Engineer: The target is subunit F of a V-type ATP synthase from Bacillota, and the site is a mostly helical surface beside a strand.

Target sequence: MKMFLISDNNDTKTGLRLAGIEGVVAHKREEVMSALTNALNDRDIGIILLTEKLMDLVYEEVMNIKLRRDYPLIVEIPDRHGTMRDTDKITKYIREAIGLKI

Starting nanobody: EVQLVESGGGLVQPGGSLTLSCAASGFTFSSYDMAWYRQAPGKKRELVAGISRYGSTYYMDSVKGRFTISRDNAKNSVYLQMNSLRAEDTAVYYCAAMRSANLRVLYWGQGTLVTVSS

Analyst: All structures and binding outcomes here are computed predictions, not measurements. Numbering is sequential along each chain, with no antibody scheme.

Engineer: Will mutating its serine 52 to threonine, tyrosine 58 to tryptophan and serine 100 to proline let the binder engage more strongly?

Analyst: Yes, more strongly in the prediction, so this becomes the working design. In CDR2, Trp58 keeps tyrosine's packing against target Tyr59, Glu60, Met63 and Leu67 and adds a hydrogen bond to Asn64. Thr52 gains one to target Asp56. In CDR3, Pro100 grazes target Glu76, while Ala101 loses its backbone bond to target Lys66. No single mutation can take the credit.

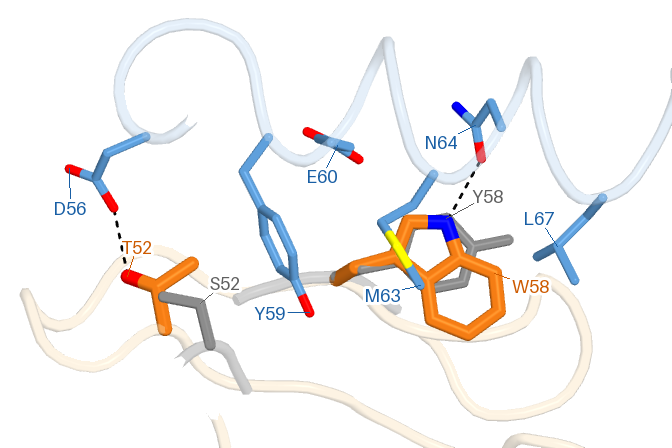
Tyrosine 58 to tryptophan and serine 52 to threonine, old side chains gray and new orange, with target residues including Asp56 and Asn64 in blue. Each close-up shows one of several predicted models, with close polar atoms joined by dashes; a bond that most other predictions lack is treated as absent in the text.

Engineer: Would a variant with tyrosine 54 to glutamate, tryptophan 58 to leucine and alanine 101 to lysine lose grip?

Analyst: Yes, its predicted grip loosens greatly, leaving no reliable pose. Binder Tyr54 rests against target Asp56, which may repel glutamate, and leucine cannot make tryptophan's hydrogen bond.

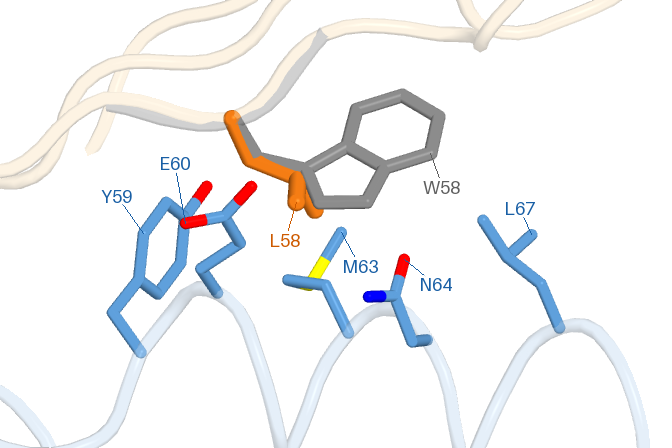
Tryptophan 58 to leucine, overlaid on the earlier pose, near target Met63 and Asn64.

Engineer: Do tryptophan 58 to isoleucine, proline 100 to serine and leucine 103 to glycine improve binding, or are they a liability?

Analyst: They are a severe predicted liability, and the binder's placement becomes uncertain. Glycine removes the CDR3 side chain lying against target Met63 and Lys66, so two packing surfaces probably shrink together.

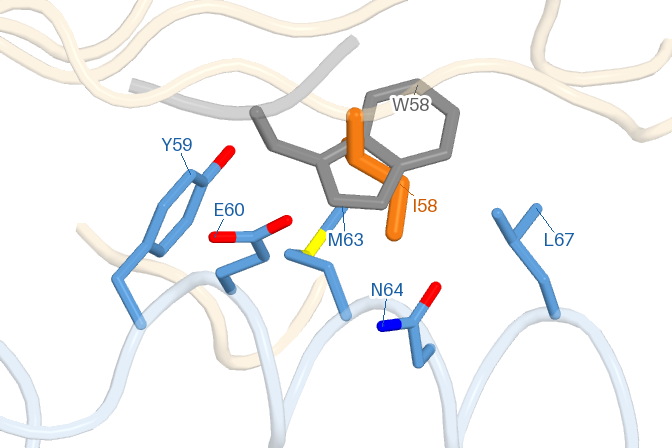
Tryptophan 58 to isoleucine, with target Tyr59, Met63 and Leu67.

Engineer: Do glycine 50 to lysine, asparagine 102 to tyrosine and leucine 103 to histidine favour binding or disfavour it?

Analyst: They strongly disfavour it in the model, with no dependable pose. Binder Gly50 and Asn102 only skim target Tyr59 and Ala97, respectively. Larger residues may crowd there, and histidine may replace leucine's hydrophobic packing poorly.

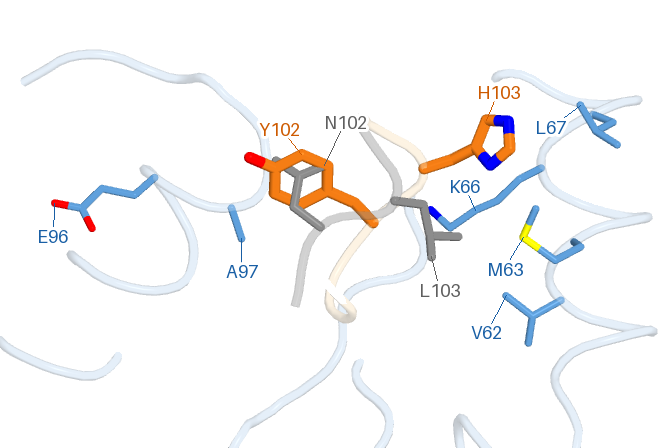
Leucine 103 to histidine and asparagine 102 to tyrosine, overlaid on the earlier pose, near target Met63, Lys66 and Ala97.

Engineer: True or false: a variant with serine 56 to arginine, alanine 101 to arginine and asparagine 102 to phenylalanine binds about as well as the working design?

Analyst: False; predicted binding is far worse, and the pose is unresolved. The binder's small Ser56 hydrogen-bonds to both backbone and side chain of target Asp56, a close fit that arginine probably cannot copy.

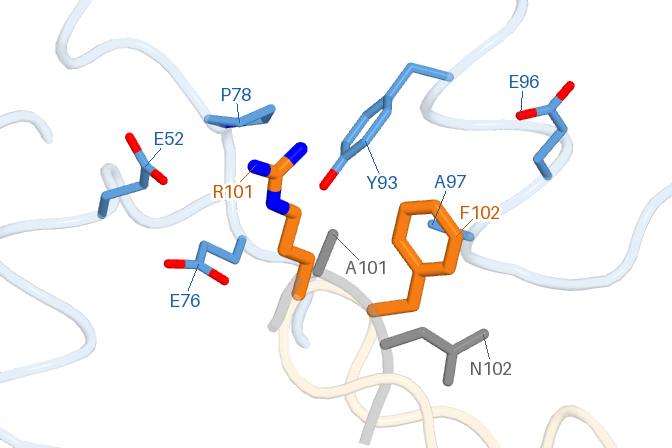
Alanine 101 to arginine and asparagine 102 to phenylalanine, with target Glu76, Tyr93 and Ala97.

Engineer: With isoleucine 51 to tyrosine, alanine 101 to tryptophan and leucine 103 to glutamate, does it bind more tightly?

Analyst: No; computed binding is much weaker, without a trustworthy pose. Glutamate puts charge where leucine meets target Met63, though added bulk at binder positions 51 and 101, previously making little contact, could also hurt.

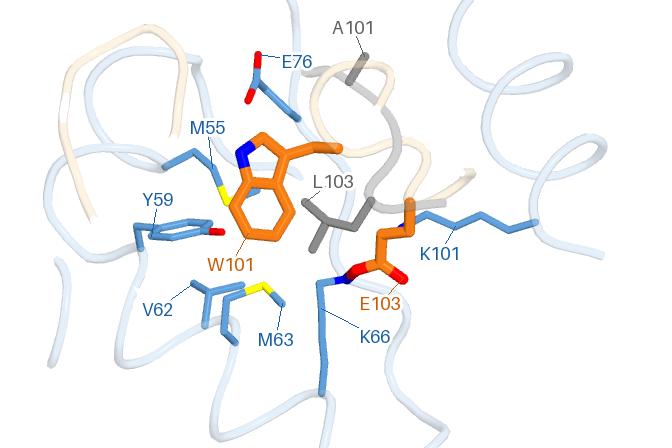
Alanine 101 to tryptophan and leucine 103 to glutamate, with target Met63, Lys66 and Glu76.

Engineer: Will tyrosine 54 to alanine alone strengthen engagement?

Analyst: No, predicted engagement weakens. Tyrosine packs against target Asp56, which alanine hardly reaches, suggesting that the ring supplies useful surface.

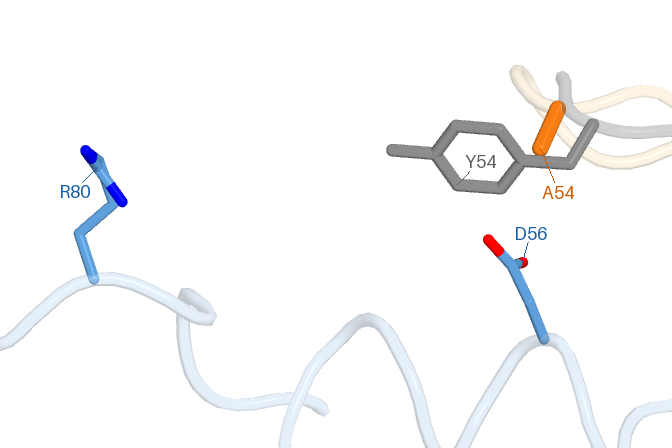
Tyrosine 54 to alanine, with target Asp56 and Arg80.

Engineer: Would threonine 52 to serine, tryptophan 58 to isoleucine and proline 100 to alanine loosen the grip?

Analyst: Yes, the modelled grip loosens. Ser52 and Ala100 preserve their predecessors' contacts, but Ile58 loses target Leu67 and the hydrogen bond to Asn64. That may outweigh new backbone bonds from CDR3 to target Glu76 and Lys66.

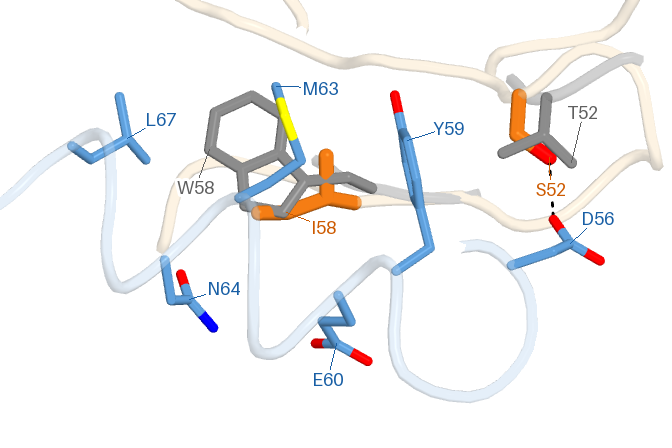
Tryptophan 58 to isoleucine and threonine 52 to serine, with target Asp56, Asn64 and Leu67.

Engineer: Are glycine 50 to isoleucine, tyrosine 54 to tryptophan and proline 100 to histidine an improvement or a liability?

Analyst: A predicted liability. Ile50 reaches target Met63, His100 meets target Ala97, and Trp54 trades target Asp56 for Glu52, Glu76 and Arg80. However, binder Thr52 loses its bond to target Asp56, and Leu103 leaves target Lys66. The extra bulk may displace better contacts.

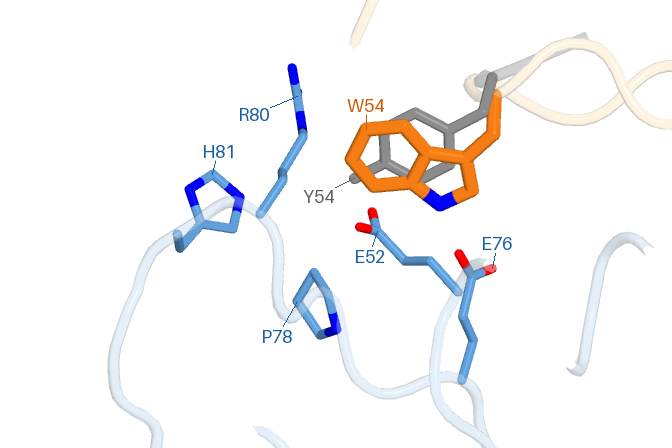
Tyrosine 54 to tryptophan, with the old binder overlaid on the new pose, near target Glu52, Glu76 and Arg80.

Engineer: Does glycine 50 to methionine favour binding or disfavour it?

Analyst: It heavily disfavours predicted binding, and no convincing pose emerges. Glycine only brushes target Tyr59, so its value may lie in leaving room.

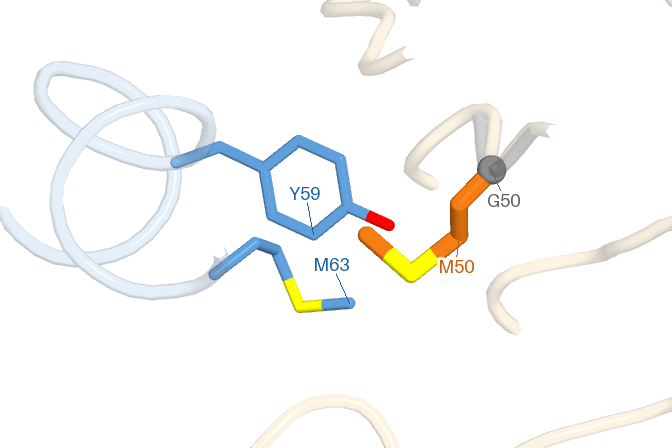
Glycine 50 to methionine, overlaid on the earlier pose, near target Tyr59 and Met63.

Engineer: True or false: the arginine 104 to tyrosine variant and the working design bind about equally?

Analyst: False; the variant is predicted to bind better and becomes the working design. This CDR3 arginine has no stable target contact, and tyrosine merely grazes target Lys66, so contacts do not explain the gain.

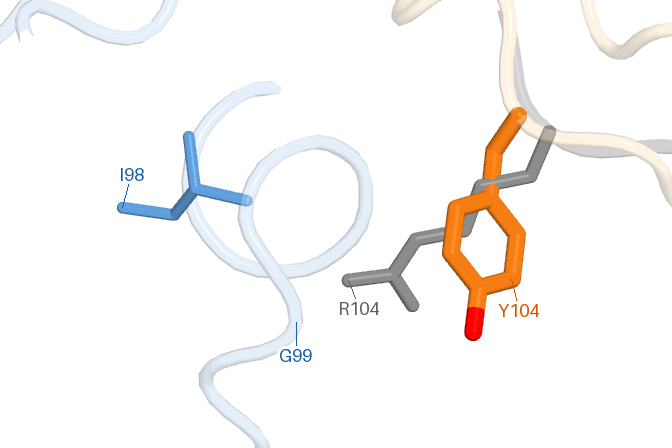
Arginine 104 to tyrosine, with target Ile98 and Gly99.

Engineer: Does it bind more tightly with aspartate 33 to asparagine, tyrosine 104 to arginine and leucine 106 to valine?

Analyst: Yes, tighter binding is expected, and all three carry forward. Asn33 in CDR1 now brushes target Tyr59, Arg104 grazes target Lys66 as tyrosine does, and position 106 still lacks a lasting contact. Removing negative charge near an acidic site might help, but that mutation is never isolated.

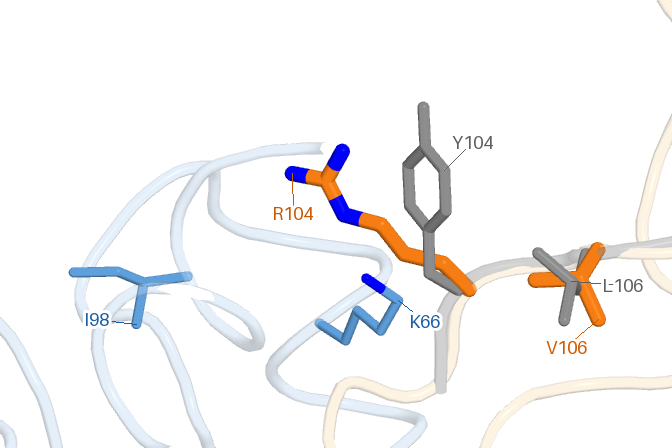
Tyrosine 104 to arginine and leucine 106 to valine, with target Lys66 and Ile98.

Engineer: Will leucine 103 to lysine let the binder engage more strongly?

Analyst: No, far less strongly in the prediction, with no settled pose. Leucine lies against target Met63 and Lys66, and a positive charge plausibly suits neither the hydrophobic methionine nor another lysine.

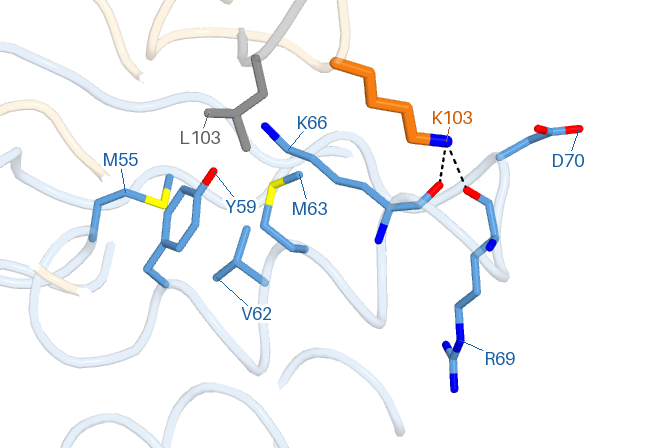
Leucine 103 to lysine, with target Val62, Met63 and Lys66.

Engineer: Would a tryptophan 58 to valine variant lose grip?

Analyst: Yes, its computed grip loosens. Valine retains target Tyr59, Glu60 and Met63 but loses Leu67 and the Asn64 bond, while binder Ser56 stops packing against target Tyr59. Tryptophan's reach and ring NH both appear useful.

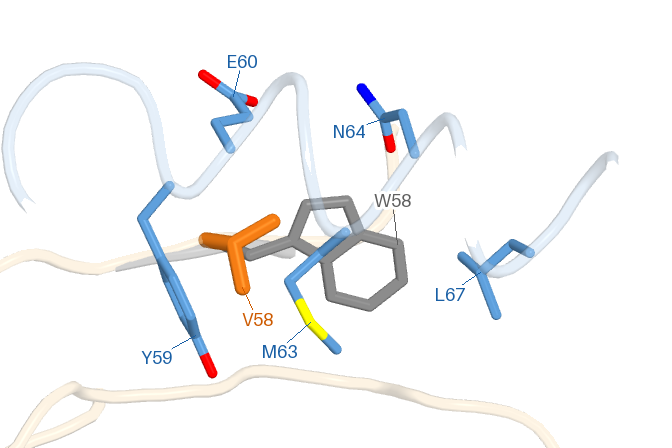
Tryptophan 58 to valine, with target Tyr59, Asn64 and Leu67.

Engineer: Do threonine 52 to serine, tryptophan 58 to serine and arginine 104 to glutamine improve binding, or are they a liability?

Analyst: They are a liability in the model. Ser52 keeps threonine's contacts, but Ser58 loses the same ones as valine. Gains elsewhere, including Gln104 against target Leu100, apparently cannot compensate.

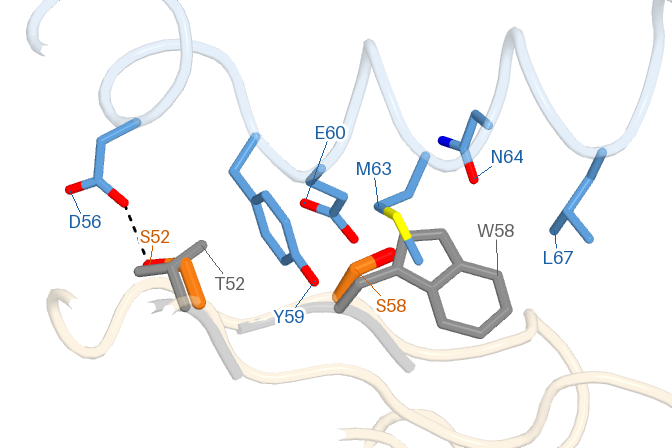
Tryptophan 58 to serine and threonine 52 to serine, with target Asp56, Asn64 and Leu67.

Engineer: Do serine 56 to aspartate, leucine 103 to tryptophan and arginine 104 to asparagine favour binding or disfavour it?

Analyst: They sharply disfavour predicted binding, leaving the pose in doubt. Aspartate may repel serine's partner, target Asp56, and tryptophan may overfill leucine's place against target Met63.

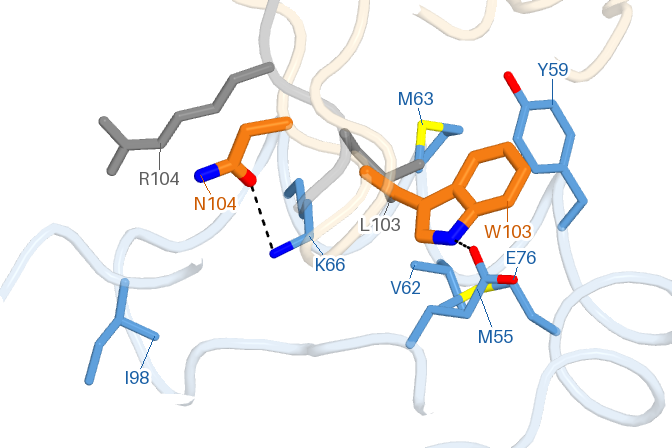
Leucine 103 to tryptophan and arginine 104 to asparagine, with target Met63, Lys66 and Ile98.

Engineer: Which design is best overall?

Analyst: The working design, predicted to bind far better than the start. It carries aspartate 33 to asparagine, serine 52 to threonine, tyrosine 58 to tryptophan, serine 100 to proline and leucine 106 to valine.

Final sequence: EVQLVESGGGLVQPGGSLTLSCAASGFTFSSYNMAWYRQAPGKKRELVAGITRYGSTWYMDSVKGRFTISRDNAKNSVYLQMNSLRAEDTAVYYCAAMRPANLRVVYWGQGTLVTVSS

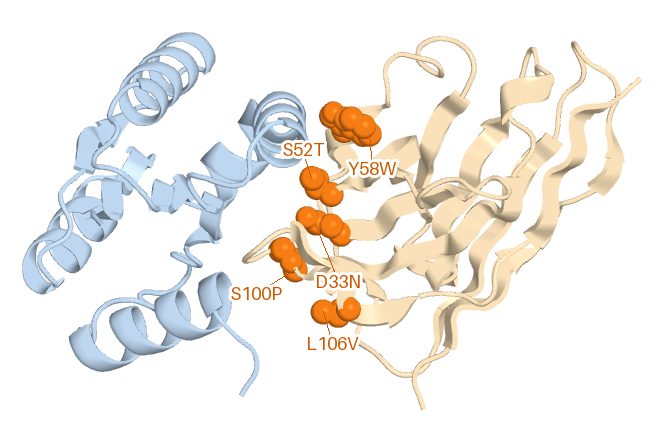
The final complex, target pale blue and binder pale orange, with side chains that differ from the start as orange spheres.

Engineer: What does this target want from a binder?

Analyst: The predictions favour a broad aromatic hydrogen-bond donor at binder position 58, spanning target Tyr59 to Leu67, and hydrophobic leucine at 103 against target Met63 and Lys66. Around target Asp56, they favour small hydroxyl side chains at binder positions 52 and 56, with tyrosine at 54.

Other contacts support these, though their value is not isolated. Binder Arg53 forms salt bridges with target Glu52 and Glu76, framework Lys64 pairs with target Glu60, and framework Leu47 meets target Leu67. Binder Ala101 and Asn102 hydrogen-bond to the target backbone.

On the binder, the predictions argue against bulk at 50, charge at 103, shrinking 54 or 58 and, less certainly, acidic residues facing target Asp56.